The target was a GPW/gp25 family protein from Kordiimonadales.

Target sequence: MVTLEEDIVQSLIILLGTTPGERPMRPDYGCDLHRYLFEELDDSLCRYLRNLIQIAINRYEPRIDLNSVEYRADTAIGLIEFDIVYSVRTTSKVGNIVYPLYLEGGQPA

Starting minibinder: NRNYIFDEEEVKKLVREKFEHAELAETPRAFFKFMNYVFDEAEKRGELKIAKSVLKKFEDNPEKLKELIRKAKAQ

Modelled complex:
């Protein structure tokens, strides 16, 4: 048995890890964070992905109010970490997750 | 929740065909920069709604669209 808070965390991880189109019954479900894995890590990419995360969460996780999505990047290893902070509507408790995304792109030949 | 609908491919198609600015969809970086300005503008207006094609709200305001495109290219 999972708690409400645990179920929400699991739901967010599944949402952000699902590519739109993977679920035939819900083709819009997901967040396409991996389309640009081969792009150079820069602020424009991070901001775009942050906006996609906000859109996906606000659309598909109605049990929370999304407070913020912040990011930090380590260009040396191609890592973006998204700090997602939210409030659970029924309990008013604040939750957070850190969602890592490893990019493969930007390597010169 | 329906006001948070976003379809990247439909936006790229709109940019290429309707607005005739194919260069904004030609590279991922140009597209990211343009879309970041579109999202920023929607937020400034207090519009929490992002329709299936958020850019359609700018079709009836071509001066604003030209401004967003200019800002995206200057970055």
């Amino acid at each position: 048995m999972v708690t409400l808070e645990e179920d929400i965390v699991q739901s967010l991880i599944i949402l952000l890890g699902t590519t739109p189109g993977e679920r035939p019954m819900r083709p819009d479900y997901g967040c396409d964070l991996h389309r640009y894995l081969f792009e150079e890590l820069d602020d424009s990419l991070c901001r775009y992905l942050r906006n996609l995360i906000q859109i996906a969460i606000n659309r598909y996780e109605p049990r929370i109010d999304l407070n913020s999505v912040e990011y930090r990047a380590d260009t040396a290893i191609g890592l973006i970490e998204f700090d997602i902070v939210y409030s659970v509507r029924t309990t008013s408790k604040v939750g957070n997750i850190v969602y890592p995304l490893y990019l493969e792109g930007g390597q010169p030949a | 929740n329906r006001n948070y609908i976003f379809d990247e491919e439909e936006v790229k198609k709109l940019v290429r065909e309707k607005f005739e600015h194919a260069e904004l969809a030609e590279t991922p970086r140009a597209f990211f920069k343009f879309m970041n300005y579109v999202f920023d503008e929607a937020e400034k207006r207090g519009e929490l709604k992002i329709a299936k094609s958020v850019l359609k709200k700018f079709e009836d305001n071509p001066e604003k669209l030209k401004e967003l495109i200019r800002k995206a290219k200057a970055q």

All structures and binding effects described here came from computation, not from experiment.

## Candidate 1

The binder mutations I5Y, F32V and F39Q together ranked far worse than the starting design, which remained the baseline. Loop residue I5 had rested against target R59. On binder helix 3, F32 had contacted target Y36, S44, L45 and Y48, and F39 had covered target Y48, N51 and I55. The mutant could not be placed reliably. Losing both rings around target Y48 was a plausible cause, though no mutation was isolated.

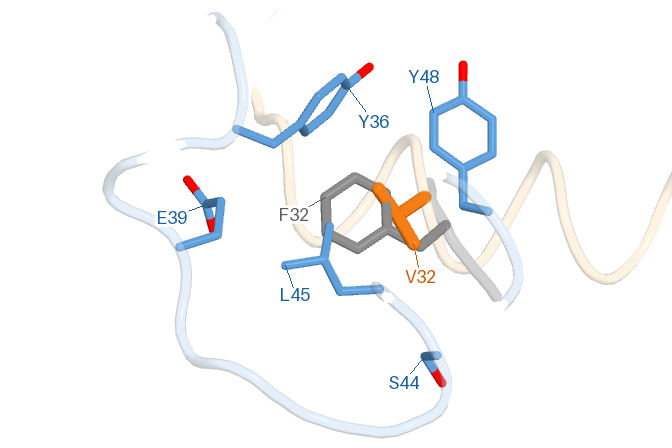
Binder F32V near target Y36, L45 and Y48, with the old side chain gray, the new one orange and target residues blue. Only one of the repeated predictions is pictured each time, with dashes for its possible hydrogen bonds; some don't hold up in repeat predictions, and the text doesn't count them.

## Candidate 2

Y4Q with P28I came out far behind in the prediction. The binder's Y4, in the N-terminal loop, had lain against target N58 and R59, and its P28, on helix 3, against target E39. No dependable binding mode emerged, so the damage could not be assigned to either site.

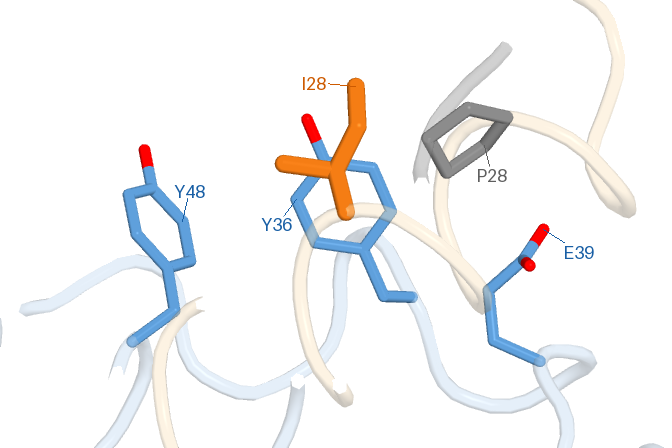
Binder P28I, overlaid on the earlier pose, near target Y36, E39 and Y48.

## Candidate 3

R2P, E10K and A30L ranked better, and all three entered the baseline. These binder positions, in the N-terminal loop, helix 1 and helix 3 respectively, had no consistent contact with the target before or after. Binder R29 even lost its salt bridge to target D42, and binder I50 its contact with target I55. The interface did not explain the gain, although proline might have stiffened the loop.

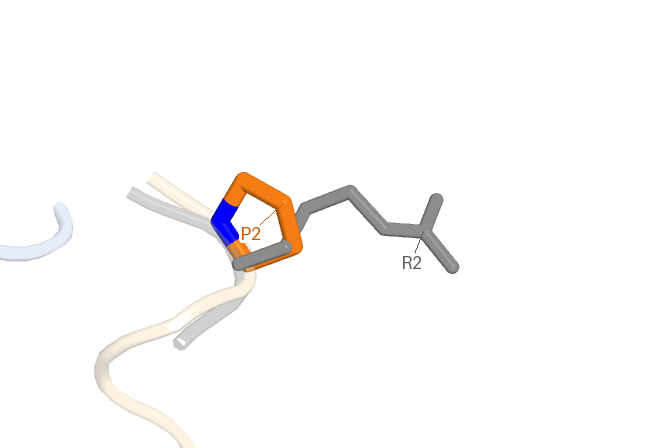
Binder R2P, with no target residue close enough to draw.

## Candidate 4

S53A, in binder helix 4, left the ranking about level and was not kept. Alanine generally suits a helix better than serine, but neither side chain engaged the target.

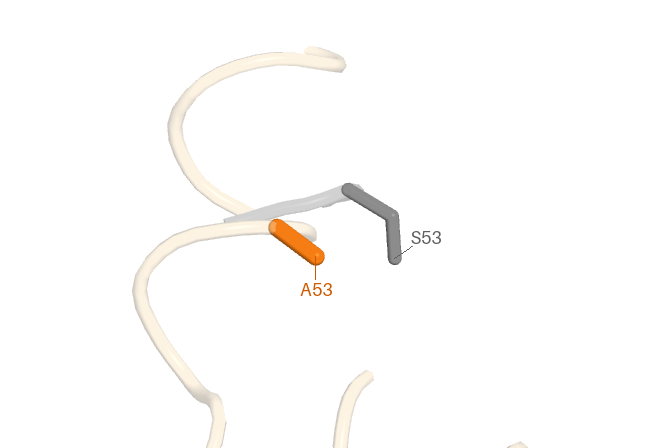
Binder S53A, with no target residue in range.

## Candidate 5

Combining E8Q and F39Y put the design far behind the baseline in the prediction. On binder helix 1, E8 had formed a salt bridge with target R35 and hydrogen bonds with target Y36 and Y48. Glutamine kept only the hydrogen bonds, while binder Y39 retained the contacts of the original phenylalanine. Binder F6 also parted from target Y48 and L52, and binder K12 lost its hydrogen bond to target Y36. The missing charge probably contributed, but so might the added hydroxyl.

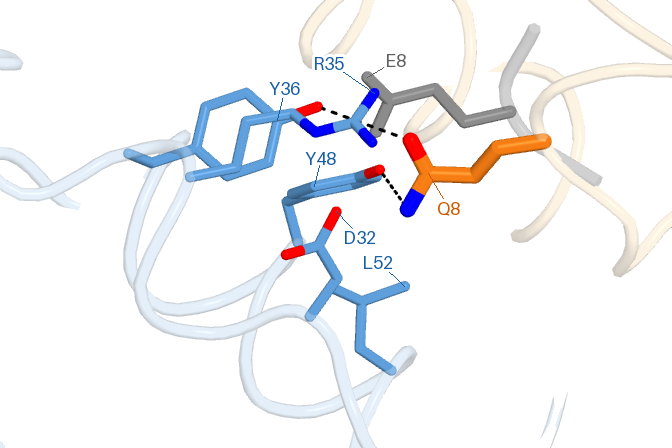
Binder E8Q near target R35, Y36 and Y48.

## Candidate 6

N36W plus F39V, both on binder helix 3, ranked far worse. Binder N36 had hydrogen-bonded to target N51 and to the target backbone at S44 and Y48, next to the patch covered by binder F39. The mutant had no trustworthy placement. Tryptophan may have crowded a snug polar site, and valine may have been too short to replace the ring.

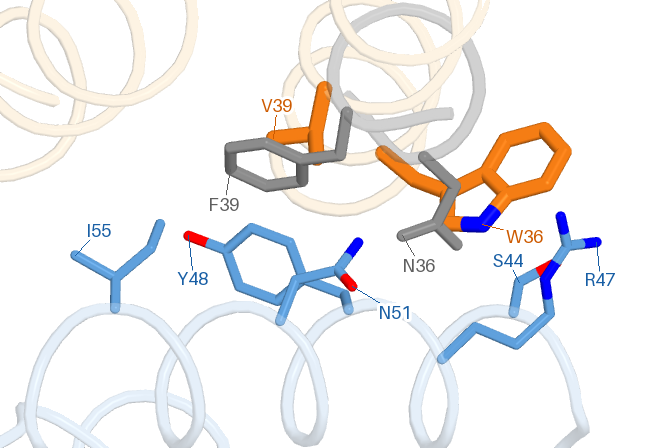
Binder N36W and F39V near target S44, R47, Y48, N51 and I55.

## Candidate 7

K49D came out ahead in the prediction and was carried forward. This reversed a charge in a binder loop, where neither residue held a contact with the target. Elsewhere, binder N1 gained a hydrogen bond to the backbone of target L66. The benefit was presumably indirect, perhaps through loop geometry or overall charge.

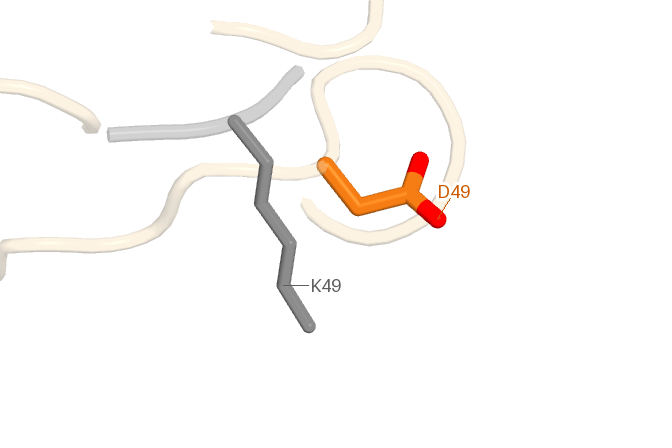
Binder K49D, with the old binder overlaid on the new pose and no target residue nearby.

## Candidate 8

With K57V, the design ranked better and became the baseline. Neither lysine nor valine at this helix 4 position made lasting contact with the target. A hydrogen bond appeared between binder K33 and target S44, which may have helped, though its link to the mutation was unclear.

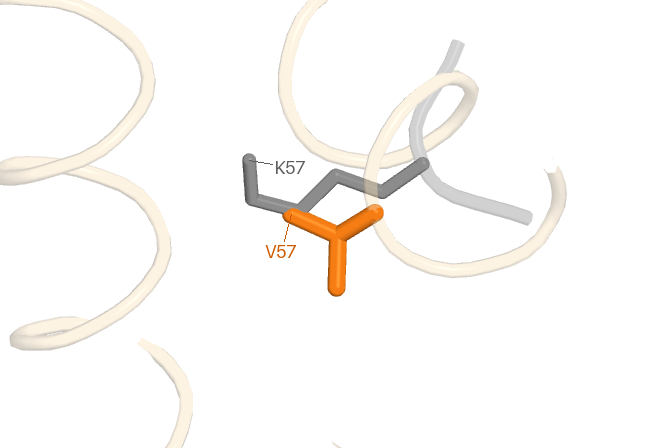
Binder K57V, too far from the target for any of its residues to appear.

## Candidate 9

E8I alone ranked worse. Isoleucine only grazed target Y48 and could supply neither glutamate's salt bridge to target R35 nor its hydrogen bonds to the target tyrosines. Its binder neighbours suffered too: F6 left target Y48, E9 lost its salt bridge to target R35, and K12 its hydrogen bond to target Y36. This suggested that the glutamate organized a local network.

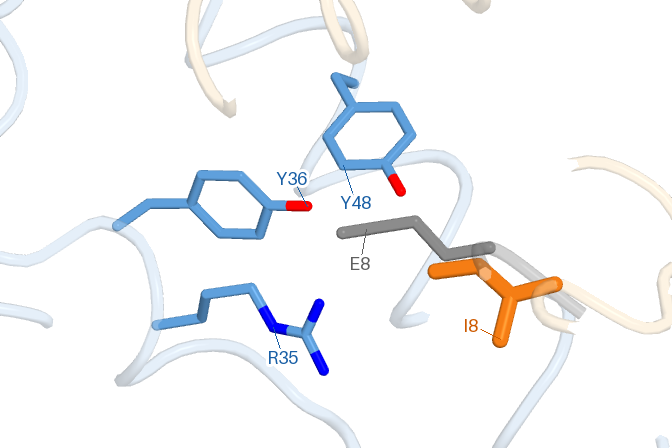
Binder E8I beside target R35, Y36 and Y48.

## Candidate 10

E8Y, P28N and F32I fell far behind in the prediction. The binder shifted, its Y8 found no regular partner, and its F6 lost target Y48 and L52. Binder N28 added a hydrogen bond to target E39, and binder I32 kept the phenylalanine's contacts apart from target E39. Binder R29 gained salt bridges to target E39 and D42, but these additions apparently could not offset the losses.

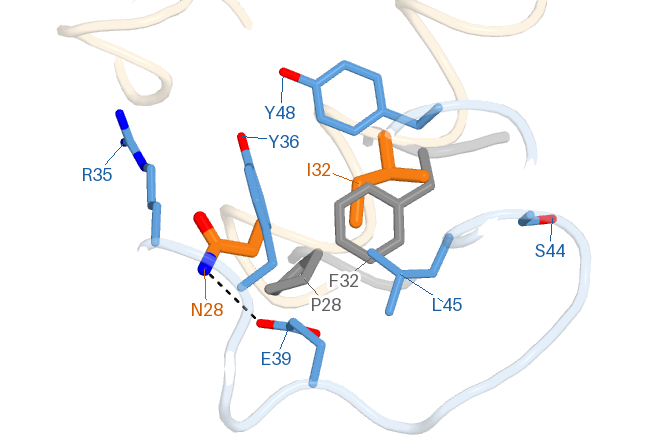
Binder F32I and P28N near target Y36, E39, L45 and Y48.

## Candidate 11

The helix 3 mutations P28Y, F32Y and K33N ranked far worse. Binder P28 and F32 had both nestled against target Y36 and E39, while binder K33 had hydrogen-bonded to target S44. The larger side chains may not have fitted, but the modelled complex was too uncertain to tell.

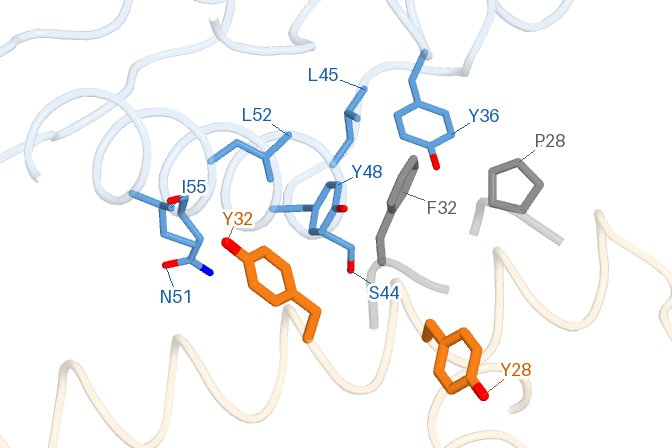
Binder F32Y and P28Y, overlaid on the earlier pose, near target Y36, S44, L45 and Y48.

## Candidate 12

A candidate carrying F6I, F32Y and K33F came out far behind in the prediction. Binder loop residue F6 had covered target Y48, L52 and I55, and isoleucine held none of them. Binder Y32 lost target Y36 and E39, while binder F33 touched target S44 without the former hydrogen bond. The binder moved, and its E8 no longer paired with target R35. Poorer hydrophobic fit was a likely factor, though the mutations could not be separated.

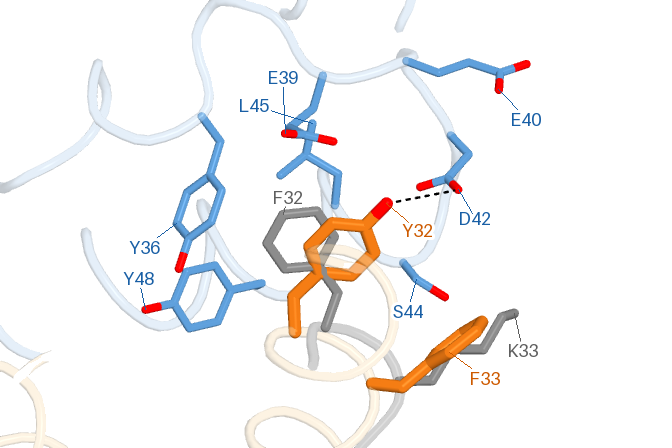
Binder F32Y and K33F near target Y36, E39, S44, L45 and Y48.

## Candidate 13

Y4A and F31V together ranked far worse. In the binder's loop, alanine still reached target I55, as tyrosine had. On helix 3, F31 had leaned on target Y48, whereas valine merely brushed target Y36. The contacts pointed toward lost packing at position 31, but both mutations removed a ring, and either could have mattered.

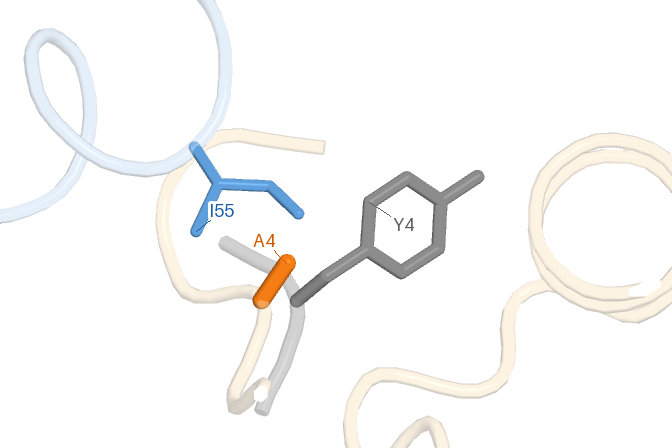
Binder Y4A beside target I55.

## Candidate 14

N36Y came out behind in the prediction. Tyrosine stayed against target R47 but lost asparagine's hydrogen bonds to the target backbone at S44 and Y48. Binder K33 also let go of target S44, and binder D40 lost its salt bridge to target R47. A compact amide seemed better suited to this close approach than a bulky ring.

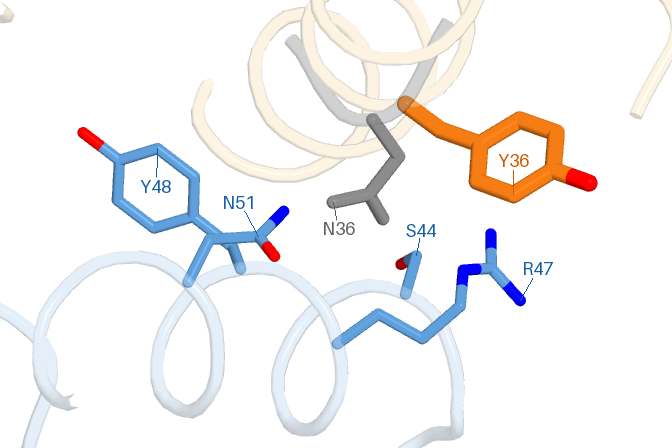
Binder N36Y near target S44, R47, Y48 and N51.

## Candidate 15

S53A paired with K64E ranked better, and both joined the baseline. These positions, in binder helices 4 and 5, stayed out of the interface, so contacts offered no explanation. Because S53A alone had been neutral on an earlier baseline, K64E or the combination was the likelier source of the gain.

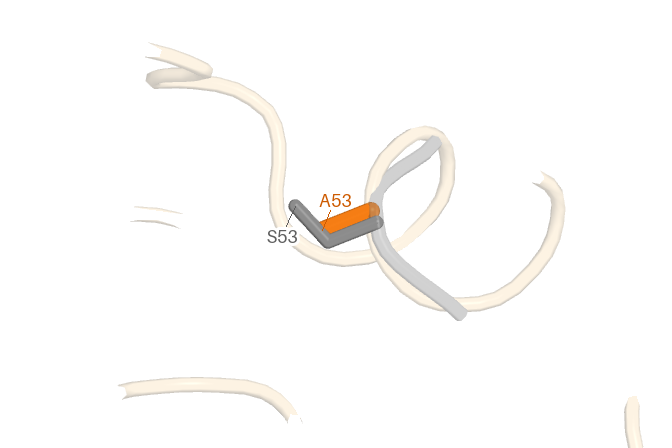
Binder S53A, with no target residue near enough to show.

## Candidate 16

Y4F roughly tied with the baseline and was not adopted. Phenylalanine met target I55 just as tyrosine had, suggesting that the hydroxyl mattered little at this loop position. New hydrogen bonds from binder N1 and N3 to target N58 brought no evident advantage.

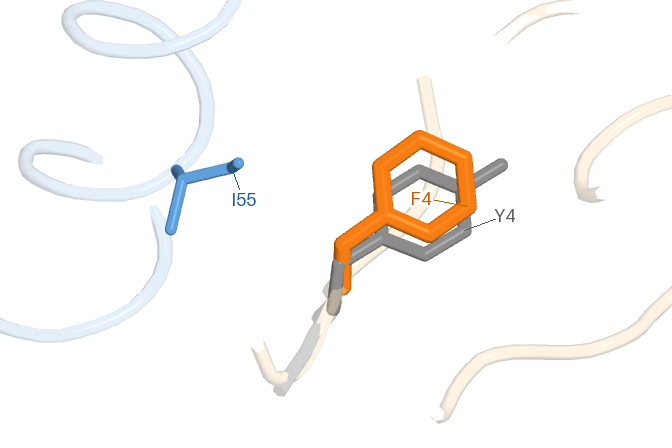
Binder Y4F beside target I55.

## Candidate 17

The prediction placed P28A, F32S and D40N far behind, with no credible bound arrangement. These helix 3 mutations shrank the side chains that had fitted against target Y36 and E39 and neutralized the partner of target R47. Lost nonpolar surface and lost charge could each have contributed.

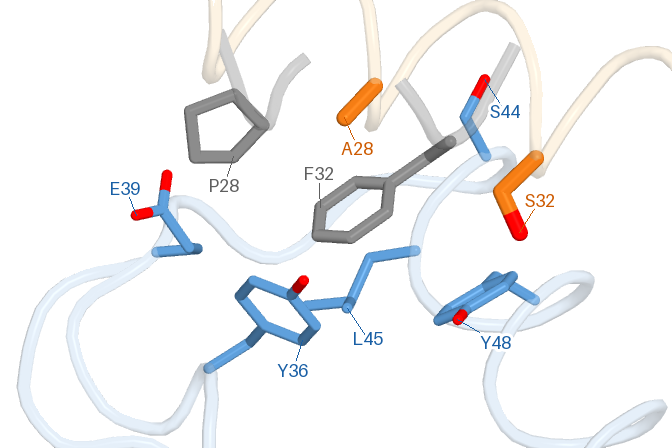
Binder F32S and P28A, overlaid on the earlier pose, near target Y36, E39, L45 and Y48.

## Candidate 18

On its own, E8Y ranked worse. Tyrosine lay against target R35 but reproduced neither glutamate's salt bridge nor its hydrogen bonds. Binder F6, E9 and K12 lost the same contacts as with E8I, while binder R29 gained salt bridges to target E39 and D42. Again, the site appeared to prefer a carboxylate.

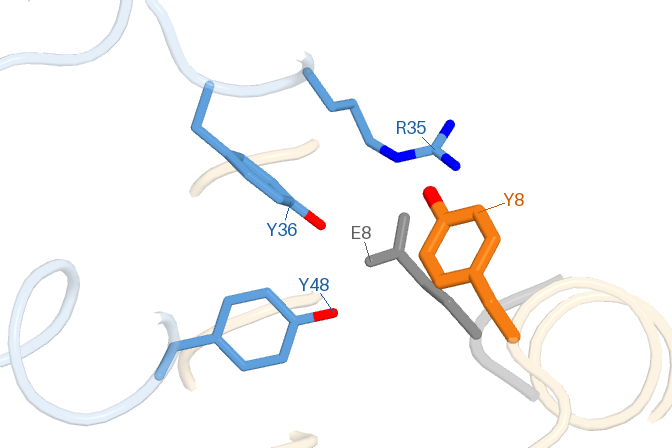
Binder E8Y beside target R35, Y36 and Y48.

## Candidate 19

P28I with K33E ranked far worse. Binder P28 had sat against target Y36 and E39, and binder K33 had bonded to target S44, but the mutant's position could not be modelled with confidence. Isoleucine may have fitted poorly, or the new glutamate may have been repelled by acidic target residues such as E39 and D42.

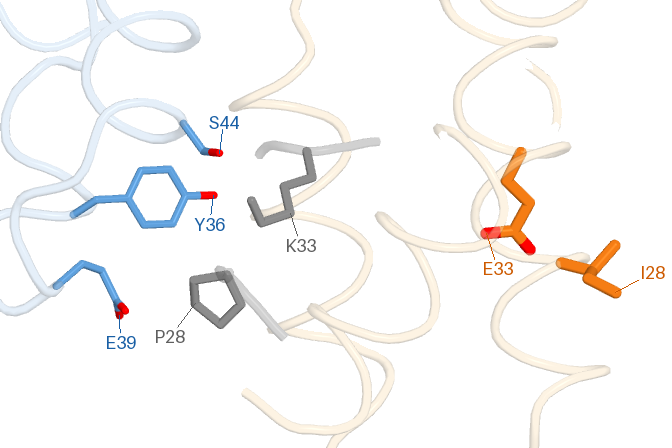
Binder P28I and K33E, overlaid on the earlier pose, near target Y36, E39 and S44.

## The resulting design

Candidate 15 was the best overall, carrying R2P, E10K, A30L, K49D, S53A, K57V and K64E. It ranked far better than the start, and its interface was predicted with confidence.

Final sequence: NPNYIFDEEKVKKLVREKFEHAELAETPRLFFKFMNYVFDEAEKRGELDIAKAVLKVFEDNPEELKELIRKAKAQ

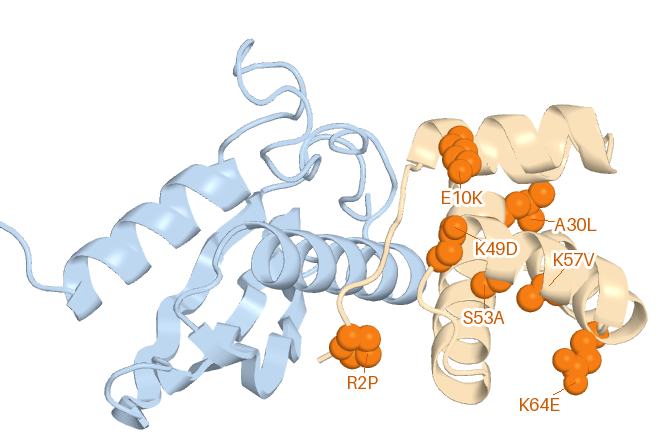
The final complex, with the target pale blue, the binder pale orange and side chains that differ from the start as orange spheres.

## What the predictions favored

The gains came from mutations outside the interface core, for reasons the contacts left largely unexplained. The core itself was a set of hydrophobic binder side chains, F6, F31, F32, M35 and F39, gathered around target Y48 and extending to target Y36, L45, L52 and I55. At its edges, the favored designs kept a compact proline at binder position 28, while either tyrosine or phenylalanine served at position 4.

Single mutations gave the clearest evidence for two polar binder positions: glutamate at 8, linking target R35, Y36 and Y48, and asparagine at 36, bonding to the target backbone. Binder E9 and D40 added salt bridges to target R35 and R47, and binder K12 and K33 added hydrogen bonds to target Y36 and S44.

The predictions argued against hydrophobic or aromatic replacements for binder E8 and against a bulky ring in place of binder N36. Every candidate that altered binder P28 or a core phenylalanine also fell far behind, although always with other mutations present. They favored keeping the aromatic cluster and its polar anchors intact while varying positions away from the target.